The target is a DsrE family protein from Skermanella.

Target sequence: MGPAVRRLAAALVLAGAAFGGAGHSPASADTVLASPEPSPEAPRRLLLQLTSSDEKDINNLFYNAVNVQDFYGQDNAEVVIVAFGAGMQALYADVSPVAERVRSLMRYGVAFIGCANTMKTQNRTPADLIPGVEVVTAGVAEIVERQLAGWVYVRP

Starting binder sequence: ERERIRFYRILAVDPEGDEYLVQVMVPISALEEVADSGVDVELEVEGIVNFNVDGDDPDYAFITINLRINADGTLTLEADFEHDGEEYELDYTV

Structure prediction before any mutation:
């Protein structure tokens, strides 16, 4: 007996942009945005830390990057993922279990930053990185300096 | 320049009544191409499935969806994927 295939049927379809209106909805328990609201000229700026090599943790992080873009709108949010330690595994082209996901998120406008100090410890060079990944000397310092510049740090 | 995406959310259900949230990332350029030409466009897009929608520990995986954007404004989604040894099929027009 072969494995059963779970055939999925759609029960409900929601398009995120369809419900933007003037004013608030009192029936919603949704997040209240702080003033000033984000705009393309003054977007929300999010830092996500990637320090796990576990694919479930990586997928959760990547989902949150996409979910923030969905919630605010791509033009109203800047998302940067800073990797160091074990998280660098996601950014090496030869071993990443999520290389295609990294490429996709970059297409969506998510920036990836790797840590040179981690790469040195792991006997890696910038040539090992998925094309488009940026590099800084110390990933933790990048997170510190961006927070001082007004970016919001989250570790999901 | 980043790819502009329209996000769709689909609540999908299997025959046993288990629920899955599917988020679909559709390039706006593809939607505009159909609107401008009046001709169906087919492309691969990414989706994200939460396989544990009611739990405290969500289980996300990325999937490839074969999307047709129909001239009448509907979307046809087809995907076959595997997660944790289980096989899934999505074939739906919305």
């Amino acid at each position: 007996m072969g494995p059963a295939v779970r055939r999925l049927a759609a029960a409900l379809v929601l398009a995120g942009a369809a419900f933007g209106g003037a004013g608030h909805s009192p029936a919603s328990a949704d997040t209240v945005l702080a003033s000033p609201e984000p705009s393309p000229e003054a977007p929300r700026r999010l830092l996500l830390q990637l320090t796990s090599s576990d694919e479930k943790d990586i997928n959760n992080l990547f989902y949150n990057a996409v979910n923030v873009q969905d919630f605010y709108g791509q033009d109203n949010a800047e998302v940067v993922i800073v990797a160091f330690g074990a998280g660098m595994q996601a950014l090496y082209a030869d071993v990443s279990p999520v290389a295609e996901r990294v490429r996709s998120l970059m297409r969506y406008g998510v920036a990836f930053i790797g840590c040179a100090n981690t790469m040195k410890t792991q006997n890696r060079t910038p040539a090992d990185l998925i094309p488009g990944v940026e590099v800084v000397t110390a990933g933790v310092a990048e997170i510190v300096e961006r927070q001082l510049a007004g970016w919001v740090y989250v570790r999901p | 320049e980043r790819e502009r995406i329209r996000f769709y959310r689909i609540l999908a259900v299997d025959p046993e009544g288990d629920e899955y949230l599917v988020q679909v990332m559709v390039p706006i350029s593809a939607l505009e191409e159909v609107a401008d030409s009046g001709v169906d466009v087919e492309l691969e897009v990414e989706g994200i499935v939460n396989f544990n929608v009611d739990g405290d520990d969500p289980d996300y995986a990325f999937i490839t969806i074969n999307l047709r954007i129909n001239a009448d404004g509907t979307l046809t989604l087809e995907a076959d994927f595997e997660h944790d040894g289980e096989e899934y099929e999505l074939d739906y027009t919305v």

All structures and binding effects described here are predicted by computation, and none has been measured.

## Trial 1: V13Y, E46T and E87W

Modeling suggests that, upon the substitutions V13Y, E46T and E87W, the binder retains about the same affinity. Tyr13 in strand 1 and Trp87 in strand 6 keep their backbone hydrogen bonds to target Ala9 and Arg6, respectively, which may explain why larger side chains are tolerated. Thr46 in strand 3 still hydrogen-bonds to target Tyr108 but no longer to Ser104. The starting design is kept.

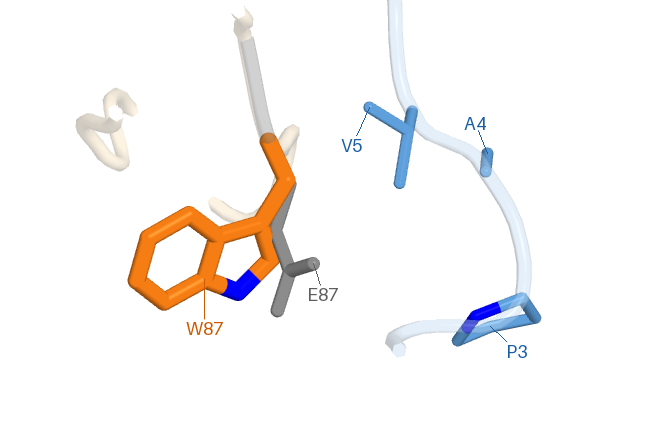
E87W beside target Pro3, Ala4 and Val5, with the old side chain in gray, the new one in orange and target residues in blue. In every panel, a dashed line is a polar contact in that particular model; some don't hold up in repeat predictions, and the text doesn't count them.

## Trial 2: P15E

The model indicates that P15E leaves binding essentially intact. Glutamate brings a negative charge to this binder loop, but like the proline it only grazes target Arg7 and forms no salt bridge. The substitution is not retained.

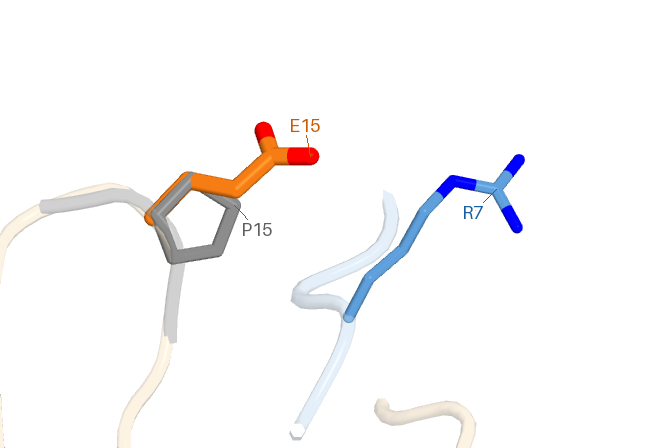
P15E near target Arg7.

## Trial 3: I10L

Where I10L is made, predicted affinity is preserved. This strand 1 side chain stays against target Ala10 and exchanges contact with Val13 for Leu12. The two similarly sized hydrophobic residues seem interchangeable here, and Ile10 stays.

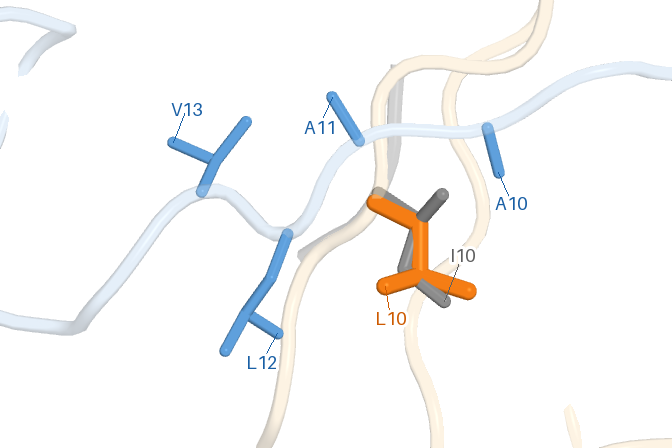
I10L beside target residues Ala10 through Val13.

## Trial 4: P15E, L21E and Y92F

This trial combines P15E, L21E and Y92F, which together help predicted binding. Glu15 now rests against target Arg7, and Glu21 in strand 2 reaches target Leu14, where the leucine had no steady contact. In strand 6, Tyr92 touched target Ala10, whereas Phe92 also covers Leu8 and Ala9, a nonpolar stretch that plausibly suits a ring without a hydroxyl.

P15E made little difference alone, so the gain probably involves the other substitutions or the combination. All three are carried forward in the best design so far.

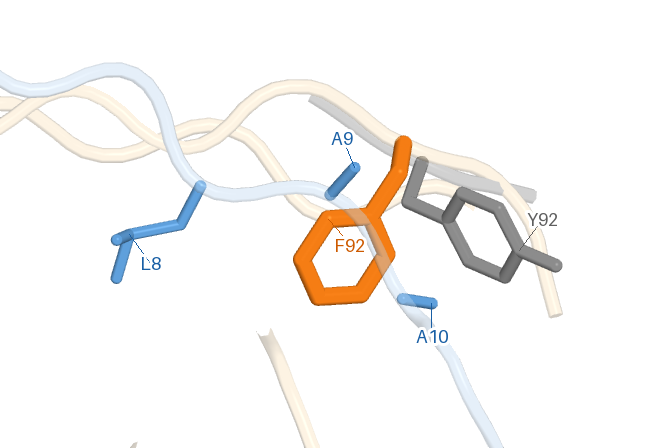
Y92F beside target Leu8, Ala9 and Ala10.

## Trial 5: F62Y

In terms of predicted binding, the F62Y variant is impaired. The binder's Phe62, in strand 4, lies against target Asn59, Phe62 and Arg101, and tyrosine loses the Asn59 contact. The added hydroxyl may fit poorly against this helical surface, so the phenylalanine is kept.

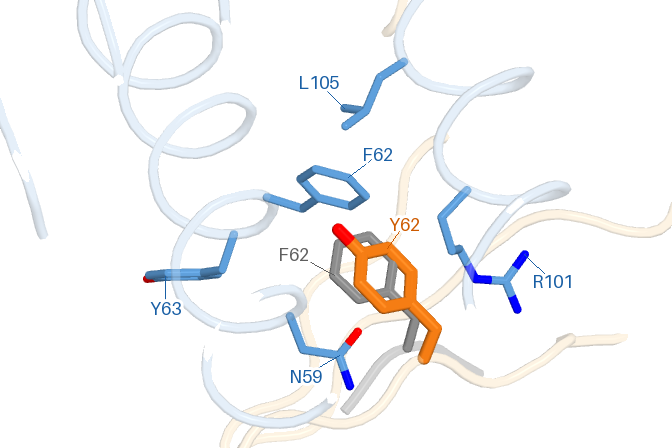
F62Y among target Asn59, Phe62, Tyr63, Arg101 and Leu105.

## Trial 6: R2L

With R2L, the modeled binder appears to bind about as tightly as the best design so far. Arg2, in the N-terminal loop, hydrogen-bonds to the backbone of target Gln74 and lies against Gln74 and Tyr108. Leucine keeps only the Tyr108 contact, suggesting that the link to Gln74 contributes little. R2L is not adopted.

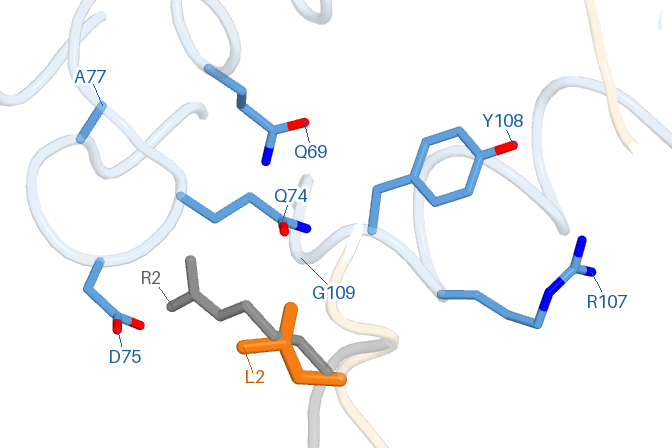
R2L near target Gln74, Asp75, Tyr108 and Gly109.

## Trial 7: F51M

Modeling suggests that, upon F51M, the binder gains affinity. Neither residue at this loop position makes steady contact with the target, so direct contacts do not explain the gain. Elsewhere, binder Pro58 meets target Asn60, and binder Asp59 and Asp84 form salt bridges with target Lys56. The flexible methionine may let these loops settle differently. F51M joins the best design so far.

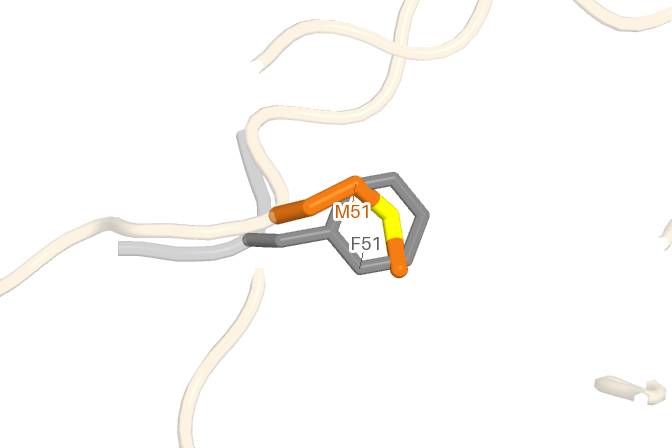
F51M, with no target residue close enough to be drawn.

## Trial 8: E46D

According to the model, E46D leaves the strength of the interface about the same. In the best design so far, Glu46 rests on target Ser104 and Tyr108. The shorter aspartate hydrogen-bonds to both and forms a salt bridge with target Arg107, while binder Tyr20 loses its hydrogen bond to target Arg6. The new polar contacts bring no net benefit, and Glu46 stays.

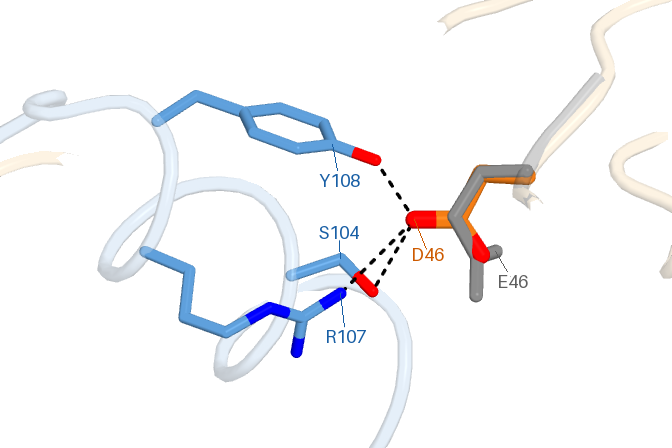
E46D beside target Ser104, Arg107 and Tyr108.

## Trial 9: D84N

Where D84N is made, computed affinity holds steady. Neutralizing this loop residue removes its salt bridge to target Lys56, and the bridge from binder Asp59 also disappears. Binder Asp57 pairs with the lysine instead, which may compensate. Asp84 is kept.

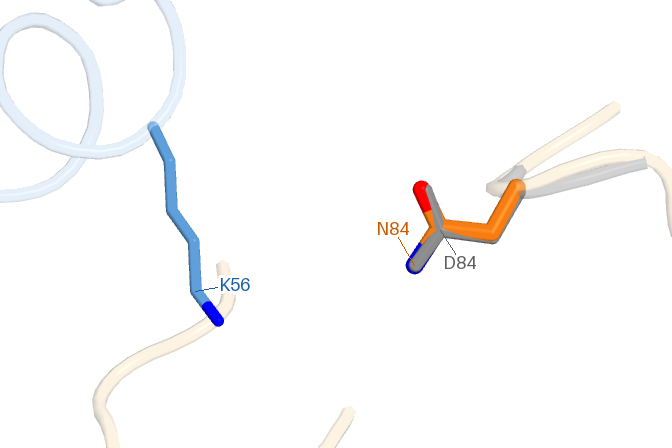
D84N near target Lys56.

## Trial 10: V13M, Y60L and D84W

The substitutions V13M, Y60L and D84W together hurt predicted binding. Met13 loses the backbone hydrogen bond that Val13 made to target Ala9. Leu60, in strand 4, still touches target Tyr63 but gives up the tyrosine's contact with Asn60 and its backbone hydrogen bond to Asn59. Trp84 only brushes target Lys56, and the salt bridges from positions 84 and 59 are lost. This trial cannot separate these effects, and none of the substitutions is retained.

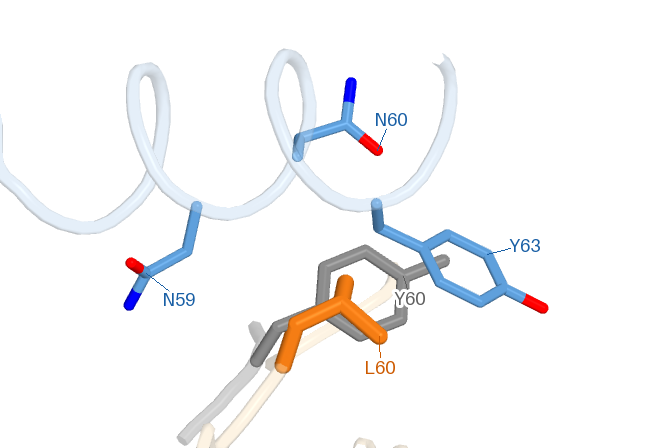
Y60L, one of the combined substitutions, beside target Asn59, Asn60 and Tyr63.

## Trial 11: D18Q

For the D18Q variant, predicted binding is essentially unchanged. Glutamine removes a strand 2 salt bridge to target Arg6, and binder Tyr20 also loses its hydrogen bond to that arginine. Other acidic binder residues nearby, such as Asp14 and Glu86, may make Asp18 dispensable. D18Q is not adopted.

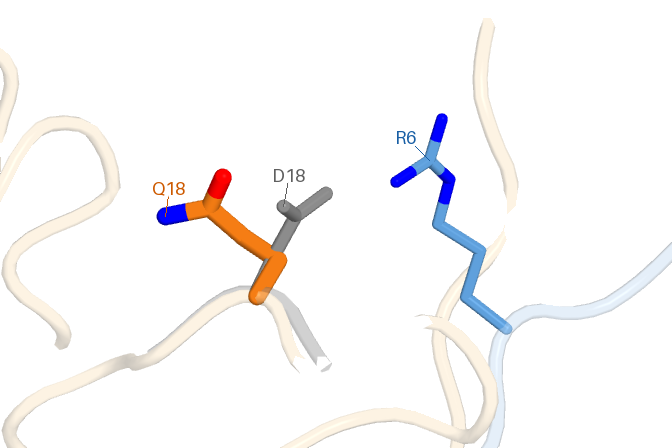
D18Q near target Arg6.

## Trial 12: Y60L

With Y60L alone, the binder is predicted to bind about as tightly as the best design so far. Leu60 again gives up target Asn60 and the hydrogen bond to Asn59, but lies against Asn59 and Tyr63. New hydrogen bonds from binder Glu21 to target Tyr63 and from binder Gln23 to target Asn67 may offset the losses. The decline in trial 10 therefore probably involves V13M, D84W or the combination. Tyr60 stays.

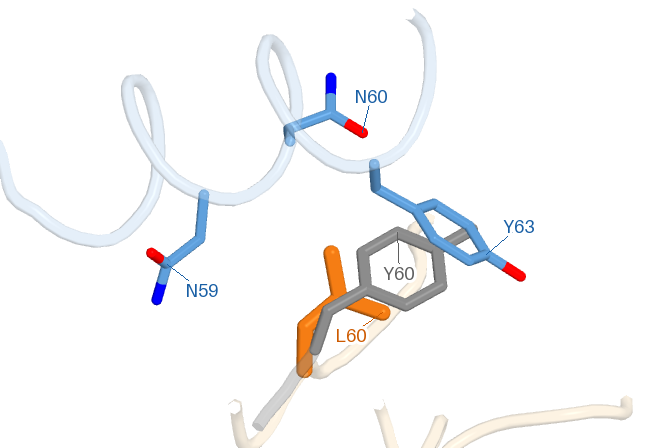
Y60L alone beside target Asn59, Asn60 and Tyr63.

## Trial 13: A12S

Modeling suggests that, upon A12S, the binder keeps its affinity. Serine is small enough to preserve this strand 1 contact with target Leu8. Binder Arg9 loses its backbone hydrogen bond to target Ala15, and binder Leu11 its packing against target Ala11, at no evident cost. Ala12 is kept.

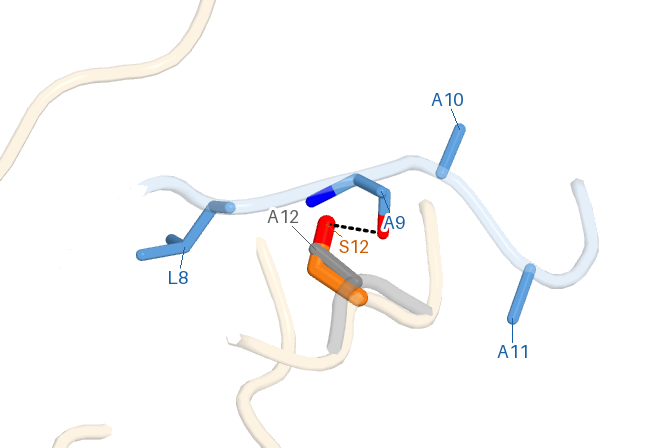
A12S beside target residues Leu8 through Ala11.

## Trial 14: Y8E, Y20L and N70D

The model indicates that Y8E, Y20L and N70D together greatly weaken binding. The variant cannot be placed reliably on the target, so its contacts are unknown. Previously, Tyr8 in strand 1 lay against target Gly16, while Tyr20 in strand 2 hydrogen-bonded to target Arg6 and touched Leu8. Asn70 in strand 4 had no steady target contact.

Removing aromatic rings and adding negative charge could disturb either the interface or the binder's own sheet, but no single substitution can be blamed. All three are discarded.

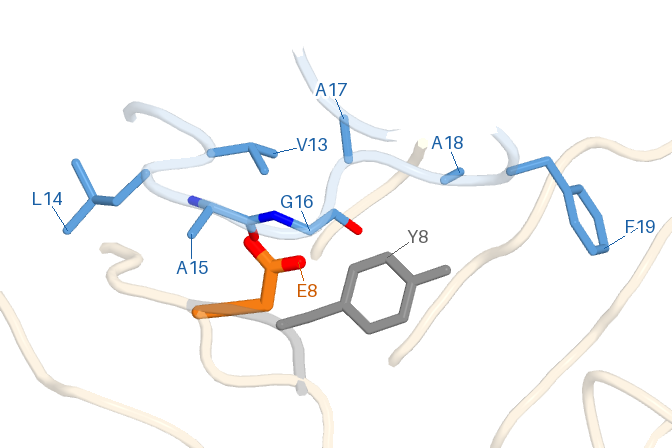
Y8E near target residues Val13 through Phe19, with the variant laid onto the earlier design's pose.

## Trial 15: D84S

Where D84S is made, predicted affinity is maintained. As with asparagine, the salt bridges from binder positions 84 and 59 to target Lys56 are lost, and binder Asp57 takes over. Position 84 thus seems not to need a charge when another acid serves the lysine. Asp84 stays.

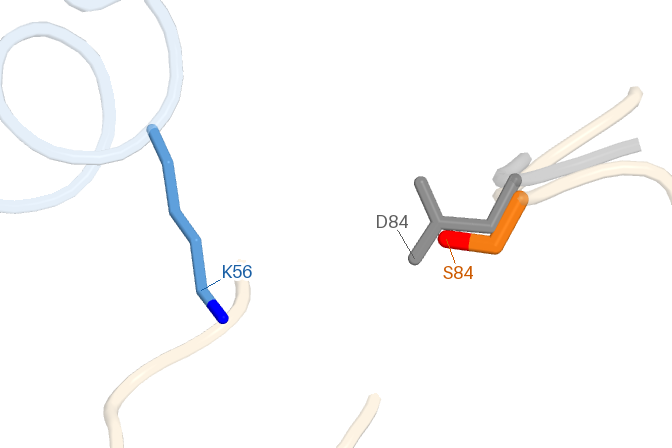
D84S near target Lys56.

## Trial 16: Q23M

This trial introduces Q23M, which helps predicted binding. Gln23 in strand 2 hydrogen-bonded to target Asp70, whereas methionine lies against target Tyr63 and Val66. Binder Met25 also gains contact with Val66 as binder Ile48 loses it. Covering this hydrophobic patch on the helix appears to be worth more than the hydrogen bond, and Q23M is carried forward.

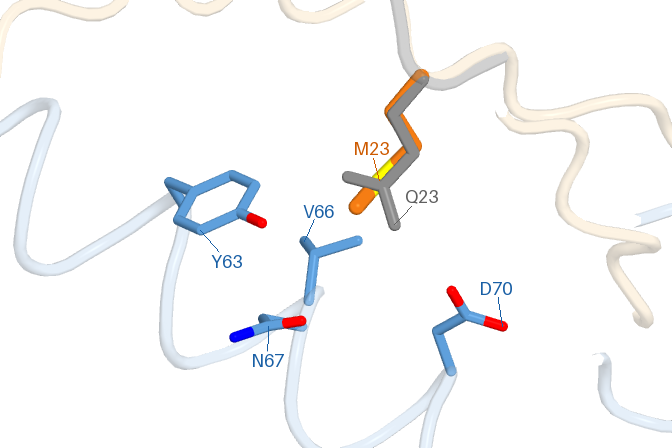
Q23M beside target Tyr63, Val66, Asn67 and Asp70.

## Final design

The best design overall carries P15E, L21E, Q23M, F51M and Y92F. Its interface is modeled with confidence, and its predicted binding is far better than that of the starting design.

Final binder sequence: ERERIRFYRILAVDEEGDEYEVMVMVPISALEEVADSGVDVELEVEGIVNMNVDGDDPDYAFITINLRINADGTLTLEADFEHDGEEYELDFTV

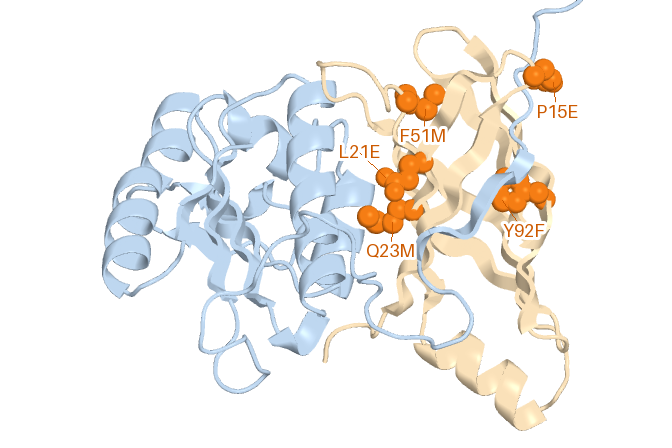
The whole final complex, with the target in pale blue, the binder in pale orange and side chains that differ from the start as orange spheres.

## What the predictions favor

The predictions favor a binder that pairs backbone to backbone with the target's N-terminal segment, from Arg6 to Ala15, through binder positions 9, 11, 13, 87 and 89. Nonpolar side chains line this pairing: isoleucine or leucine at 10 and, as part of a favorable combination, phenylalanine at 92.

Against the target's helices, they favor methionine at binder position 23 over target Tyr63 and Val66, supported by Phe7, Met25 and Ile48, and phenylalanine at 62. Position 60 accepts tyrosine or leucine, and position 46 accepts either acidic residue. Away from the interface, methionine is preferred to phenylalanine at 51.

Acidic binder residues complement target Arg6 and Lys56, although the individual charges at 18 and 84 appear dispensable. The changes to avoid are F62Y, the combination of V13M, Y60L and D84W, and especially the combination of Y8E, Y20L and N70D.